Designing a nanobody against cellobiose-specific component IIA

The target was component IIA of the cellobiose-specific phosphotransferase system, which bacteria use for sugar uptake. Its site was a helical surface mixing small and hydrophobic residues with charged ones.

Target sequence: MDILQTSMSIIAGAGDAKSYAMEAIYLAREGKYEEARISLEKAKEALRDTHSIQTDLITKEMQGEKMELALIMVHAQDHLMGAVLIKDLAAEIVTMYEKFSK

Starting nanobody: DVQLVESGGGLVQAGGSLRLSCAASGFILGFHSLYWGRQAPGKGREWVSGILDDGYYTAYASSVKGRFTISRDNAKNTLYLQMNNLKPEDTALYYCARISLGKDKKLYYYWGQGTQVTVSS

Here is the predicted structure of the unmutated complex.
Amino acid sequence: MDILQTSMSIIAGAGDAKSYAMEAIYLAREGKYEEARISLEKAKEALRDTHSIQTDLITKEMQGEKMELALIMVHAQDHLMGAVLIKDLAAEIVTMYEKFSK
Amino acid sequence: DVQLVESGGGLVQAGGSLRLSCAASGFILGFHSLYWGRQAPGKGREWVSGILDDGYYTAYASSVKGRFTISRDNAKNTLYLQMNNLKPEDTALYYCARISLGKDKKLYYYWGQGTQVTVSS
């Protein structure tokens, strides 16, 4: 397993999710709630894909493979956690915009 | 829609400078790792420089290190490549790229159309 390649994959997926989540907020601010929900779903999907990479690593570690720990992988995990937080907050913000429009 | 549009290329004498721009739309540039590549006539694509995530790391191909500087302006959603001390061998189509994670968990590249840089002797 290539730790650099895996780290870049996690960073890329997390970045995709963060972009989709922020776009959802911007769409909801403009009253475009259906488009906002579509963008939120894209954020969730990008996170599921990214999490599956992390799950594969954890599974291999539990099966006895020694995993390299590099700063780039630690950095990748920070991005993944940030993306999860942004997605969760964006979902709440979209809900707030829709509720306040009534 | 993800779009990357390069500009700033042109004809320049050896030893000169150019600054390339890559305007991004459809995504927030500061959340992504971004790259510059180039392709000279009759050759394959060559990686030139990269900026990791929010600017934490920058890296350069050995052939351009010390002469080129990658940077970005998140407020303008724009990536830059400052090219100094240009040489005829730097002549190429320059393009920027963003990577994305595909559903098959492989990396896919979004490329711009490129901007031509021609360095005369």

Every structure and binding effect here was inferred by computation, not measured. Numbering runs sequentially along each chain, without an antibody scheme.

At the start, the binder's CDR1 loop lay against target S19 and M22, while CDR2 reached target M8, H75 and H79. In CDR3, R98, S100 and the backbone of L101 converged on target D16. Each round made changes to the best nanobody so far, called the reference.

Round 1. K105Y and L107V changed CDR3, where K105 hydrogen-bonded to target S52 and touched I53, and L107 rested on target M8 and S9. Their predicted effect on binding was detrimental, so the start remained the reference. No reliable pose emerged to explain why.

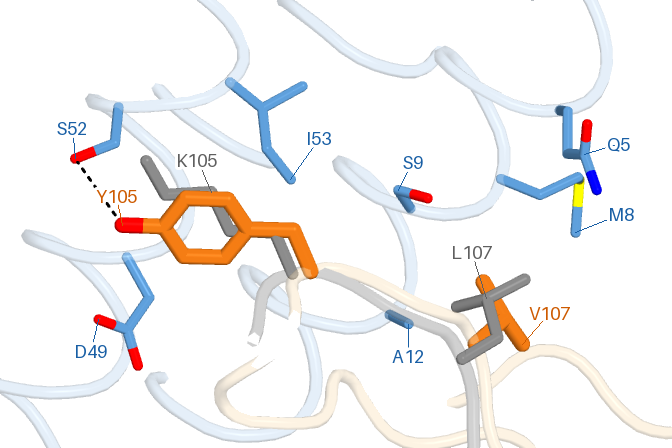
K105Y and L107V near target M8, S9, S52 and I53, with old side chains gray, new ones orange and target residues blue. The close-ups each come from a single predicted structure, whose polar contacts are dashed; the discussion ignores those that don't recur across predictions.

Round 2. L52W, R98K and L107Y altered the residues meeting target M8 and I72, D16, and M8 and S9, respectively. Carrying them, the binder formed a modelled interaction that roughly matched the reference's, and they were not kept. The pose was uncertain, making this weak evidence of tolerance.

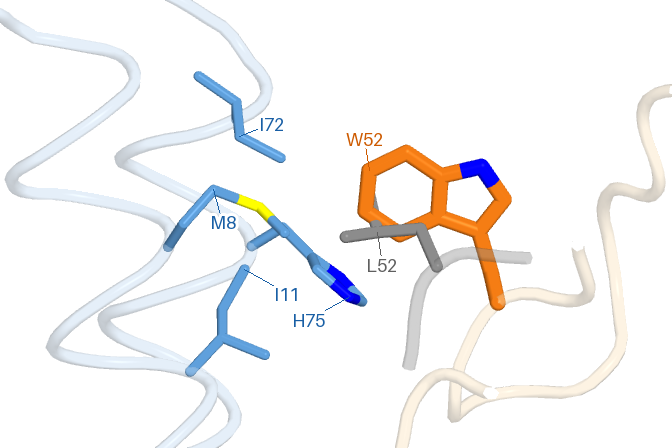
L52W beside target M8, I11, I72 and H75.

Round 3. I99L and K103H changed CDR3, where I99 touched target A12 and K103 formed a salt bridge with target E45. The mutant was expected to bind more avidly and became the reference. L99 only grazed the target, while H103 lay against E45 and hydrogen-bonded to target D49; binder D53 also gained contact with target I11. Histidine's compact ring may have suited both acidic neighbors, though neither change was tested alone.

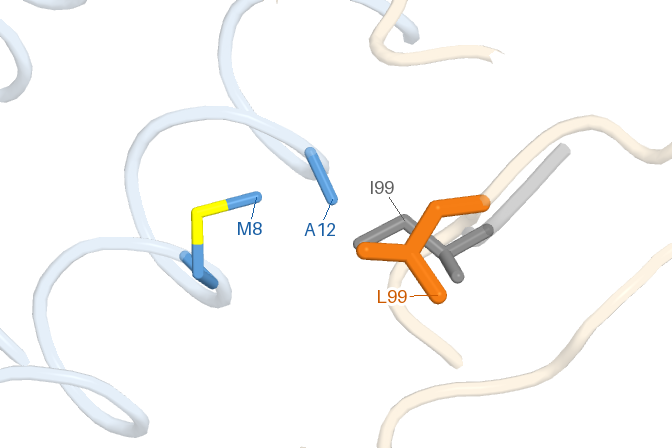
I99L beside target M8 and A12.

Round 4. K105G removed the side chain bonded to target S52, and Y108K replaced a residue without lasting target contact. The computed call was flat, and the reference stayed. G105 just brushed target S9 and I53, and binder L101 lost contact with S9. Apparently the lysine's hydrogen bond was dispensable in this setting.

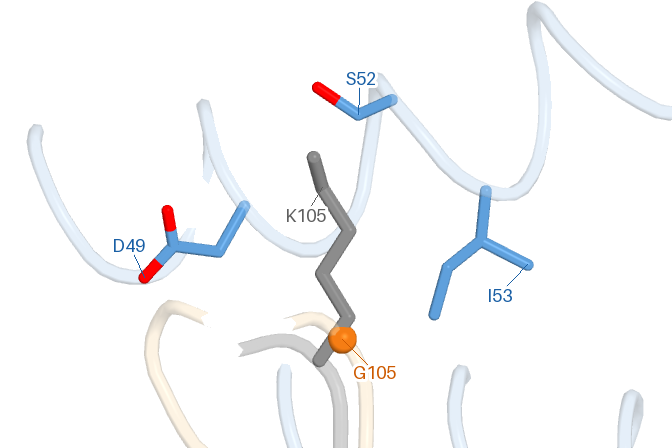
K105G near target D49, S52 and I53.

Round 5. L99F enlarged a residue that skimmed target M8, A12 and D16. L101M replaced a leucine nestled among target S9, A12, G13, D49, T50 and I53. The prediction was a severe impairment, and both were discarded. Without a dependable pose, one could only suspect that the ring crowded the helix or that flexible methionine fitted less snugly.

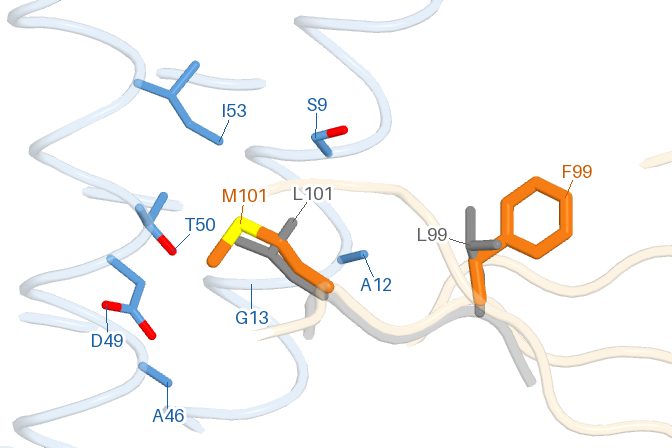
L101M and L99F among target A12, G13, D49, T50 and I53.

Round 6. F27L, in CDR1, accompanied L99F; the old residues lightly touched target S19 and target M8, A12 and D16, respectively. This variant was a weaker predicted binder than the reference and was dropped. Its placement was unresolved, but another setback with F99 suggested limited room there.

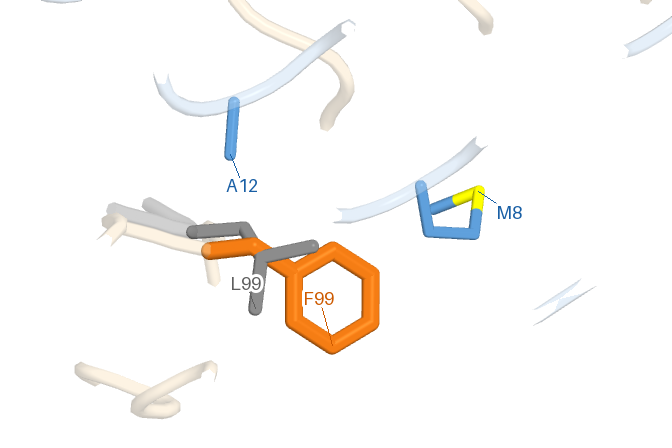
L99F next to target M8 and A12.

Round 7. L99Y put a different ring at that lightly engaged position, while L107V shortened the leucine on target M8 and S9. The computed effect was unfavorable, and the reference held. No trustworthy pose resulted; excess bulk at 99 and lost reach at 107 were both plausible causes.

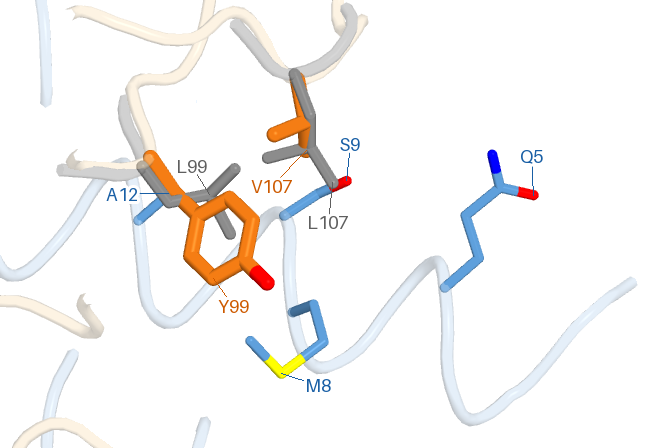
L107V and L99Y near target Q5, M8, S9 and A12.

Round 8. L52F replaced a leucine against target M8, I72 and H75, and S100T a serine hydrogen-bonded to target D16. With these changes, the modelled interaction about equalled that of the reference, which remained. F52 made no persistent contact and binder D54 left target H75, but T100 preserved the D16 bond, presumably because threonine retains a hydroxyl.

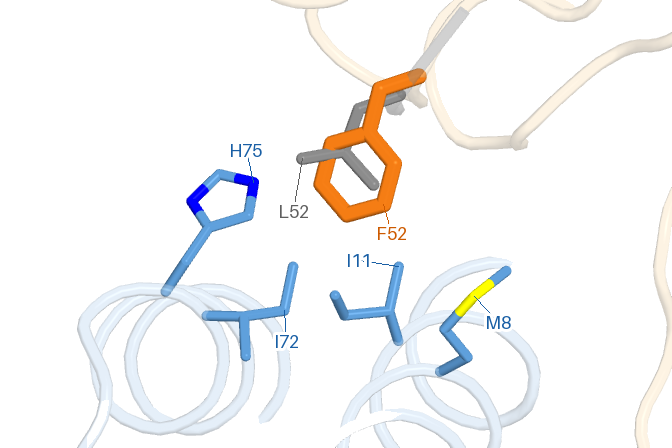
L52F beside target M8, I11, I72 and H75.

Round 9. D54E lengthened a CDR2 residue touching target H75, while Y56G and Y108K replaced tyrosines with no stable contact. The mutant was expected to bind more tightly, and all three carried forward. E54 formed a salt bridge with target K18 and leaned on H79. Binder L52 traded target I72 and H75 for I11, binder D53 settled against H75, and binder H32 lost its bond to target G15. Glutamate's extra reach offered a likely explanation, although it was not isolated.

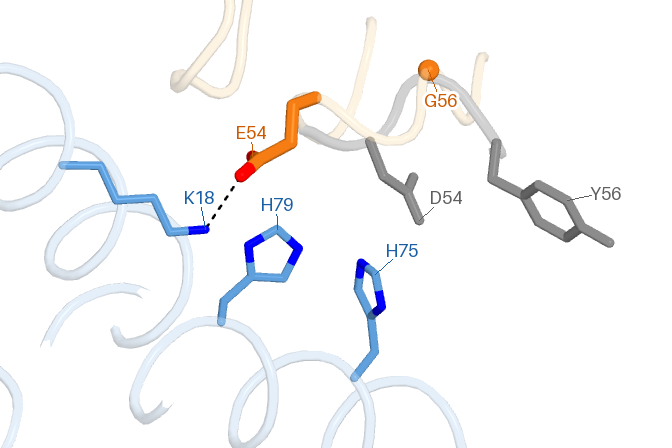
D54E and Y56G with target K18, H75 and H79.

Round 10. H32N changed a CDR1 residue lying on target D16 and S19, and S100H replaced the serine bonded to D16. The call was that predicted binding fell sharply, so neither was retained. No pose was convincing, but a bulky ring at 100 may have disrupted the bonds around D16.

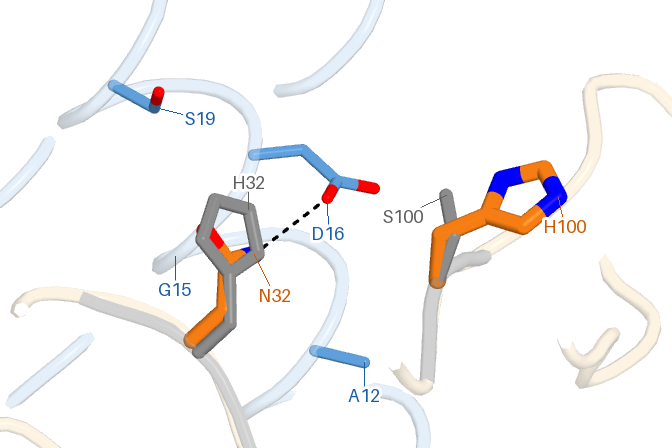
H32N and S100H near target G15, D16 and S19.

Round 11. S100I removed the hydroxyl bonded to target D16, and L101G removed the side chain among target S9, G13, D49, T50 and I53. A large impairment was predicted, leaving the reference unchanged. The geometry was uncertain, but giving up a hydrogen bond and a buried hydrophobic group together was probably costly.

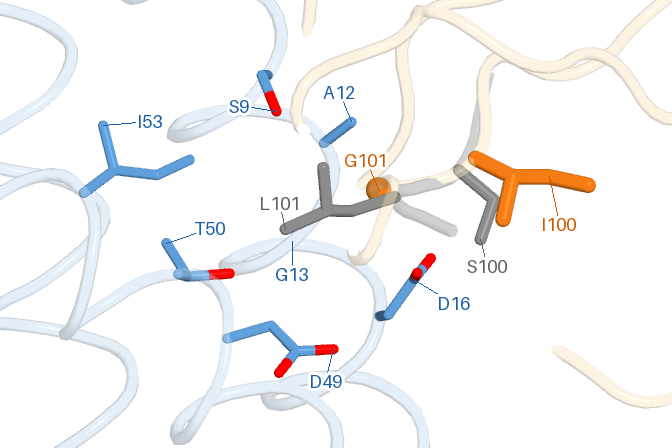
L101G and S100I among target G13, D16, T50 and I53.

Round 12. L52I, H103R and K105G changed residues that met target M8 and I11, D49, and S52 and I53, respectively. The variant was a weaker binder by computation and was set aside. I52 held only M8, R103 scarcely reached D49, and G105 merely brushed target S9. Several small losses may have added up.

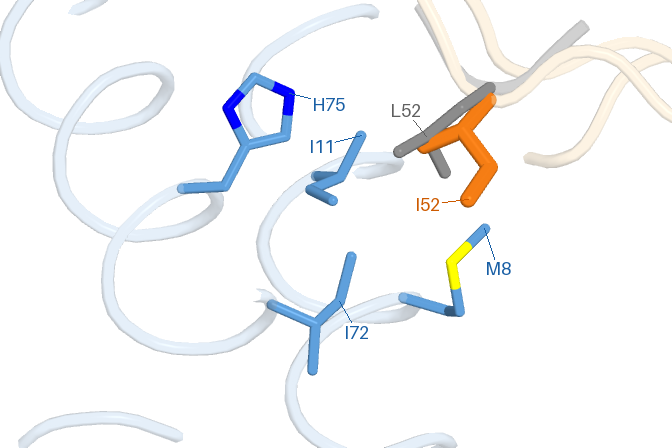
L52I beside target M8, I11, I72 and H75.

Round 13. H32A trimmed the histidine against target D16 and S19, and Y109E changed a CDR3 residue lacking steady contact. The predicted effect was favorable, making this the reference. Neither new residue engaged the target consistently, so the contacts did not explain the gain.

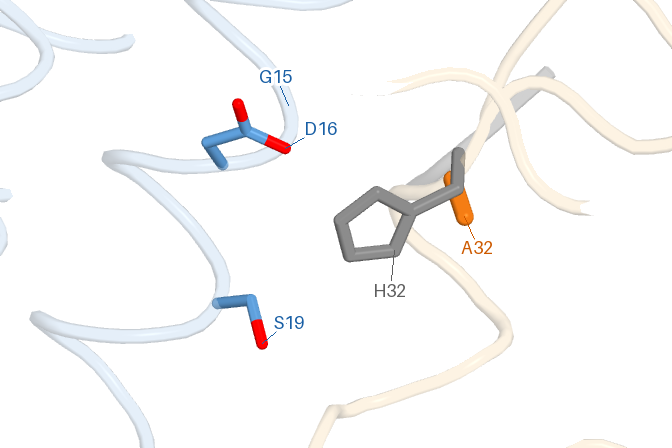
H32A near target G15, D16 and S19.

Round 14. G30R and S33M changed CDR1, where G30 had no lasting contact and S33 grazed target M8, I11 and A12. Carrying both, the binder formed a stronger modelled interaction and became the reference. R30 stayed unengaged, while M33 packed against all three residues and binder L52 released M8. Methionine probably covered a hydrophobic patch that serine could hardly reach, though R30 may also have contributed.

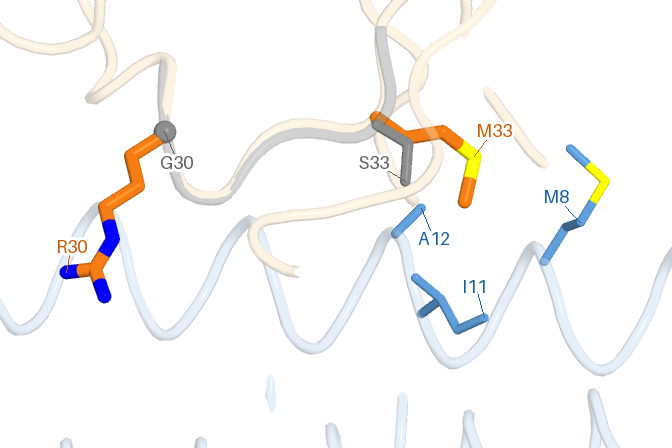
S33M and G30R with target M8, I11 and A12.

Round 15. I28V shortened a CDR1 residue spanning target S19, M22, E23 and Y26, and L107H replaced the leucine on target M8 and S9. The mutant was expected to bind less avidly and was dropped. V28 kept its backbone bond and packing with S19 but lost the rest. H107 exchanged packing for a hydrogen bond to S9, which binder L101 no longer touched. The new bond apparently could not repay the lost nonpolar contact.

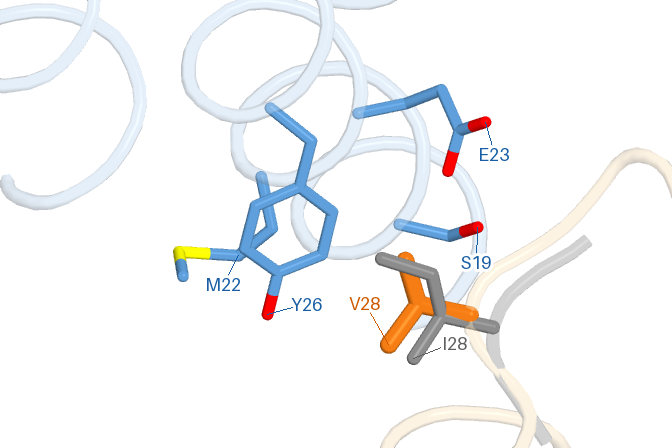
I28V beside target S19, M22, E23 and Y26.

Round 16. D53S replaced the aspartate hydrogen-bonded to target H75 and H79, and L101I reshaped the leucine among target S9, G13, D49, T50 and I53. The computed call was steeply down, and the reference stood. S53 lost both histidine bonds; I101 lost S9 but kept its other contacts. Binder E54 and H103 slipped off target H79 and E45, respectively, while binder F31 gained target S19. The missing carboxylate seemed the likelier cause, though the changes were not separated.

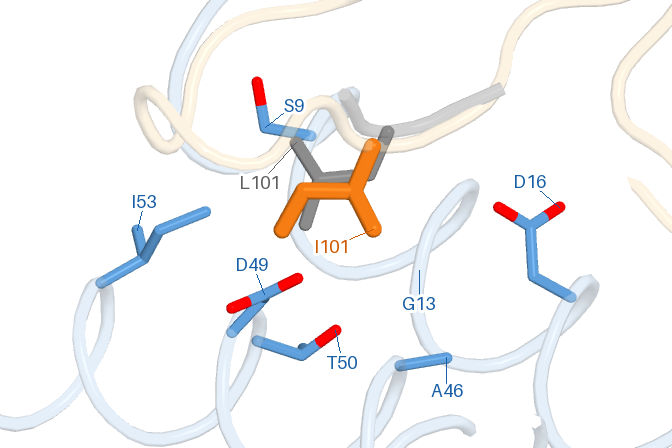
L101I among target S9, G13, D16, D49, T50 and I53.

Round 17. F31L removed a ring lying on target G15, K18 and M22, while K105W added one where lysine touched target S52 and I53. The prediction was a major impairment, and neither carried forward. With no secure pose, lost aromatic coverage and crowding by tryptophan both remained guesses.

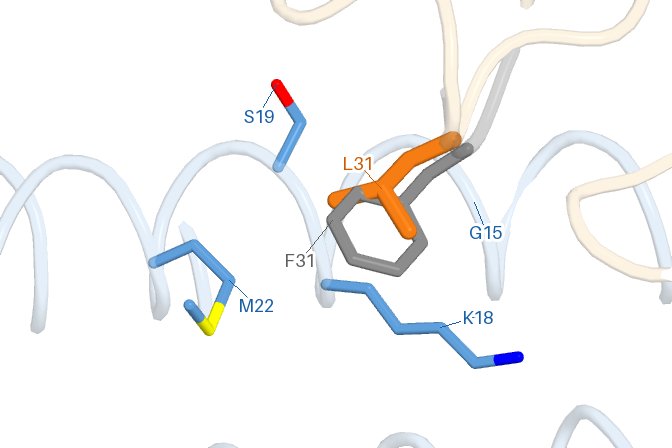
F31L near target G15, K18, S19 and M22.

Round 18. L52W, S100N and K105N changed the residues meeting target I11, D16, and S52 and I53, respectively. This variant was a far weaker predicted binder and was rejected. It could not be placed reliably, but every design lacking a hydroxyl at 100 had fared very poorly, suggesting that D16 preferred that small donor.

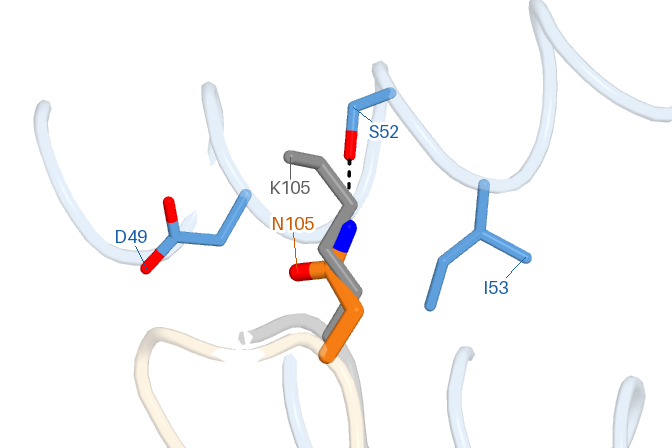
K105N near target D49, S52 and I53.

The best design came from round 14 and was predicted to bind far better than the start, with a confidently modelled interface. It carried G30R, H32A, S33M, D54E, Y56G, I99L, K103H, Y108K and Y109E.

Final nanobody: DVQLVESGGGLVQAGGSLRLSCAASGFILRFAMLYWGRQAPGKGREWVSGILDEGGYTAYASSVKGRFTISRDNAKNTLYLQMNNLKPEDTALYYCARLSLGHDKKLKEYWGQGTQVTVSS

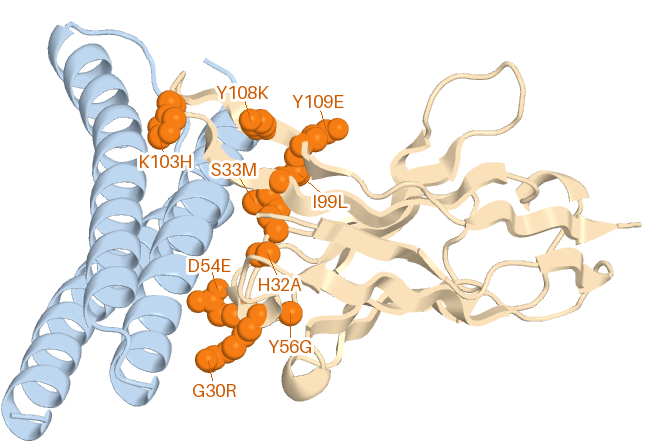
The whole final complex, with the target pale blue, the binder pale orange and side chains differing from the start as orange spheres.

So what did this target want? Because changes always came in groups, the lessons for single positions remain inferences. The predictions favored a CDR3 that surrounded target D16 with a positive charge at 98, a small hydroxyl at 100 and the backbone of 101. They favored leucine at 101, between target G13 and I53, and histidine at 103, beside target E45 and D49.

In CDR2, they favored acids: aspartate at 53 for target H75 and H79, and glutamate at 54 for target K18. Hydrophobic side chains completed the interface, with binder I28 and F31 around target M22, binder M33 on target M8, I11 and A12, and binder L107 on target M8 and S9. Alanine sufficed at 32.

The predictions argued against aromatic rings at binder position 99, losing the hydroxyl at 100 or the carboxylate at 53, replacing L101, and shrinking the hydrophobic residues at 28, 31 and 107.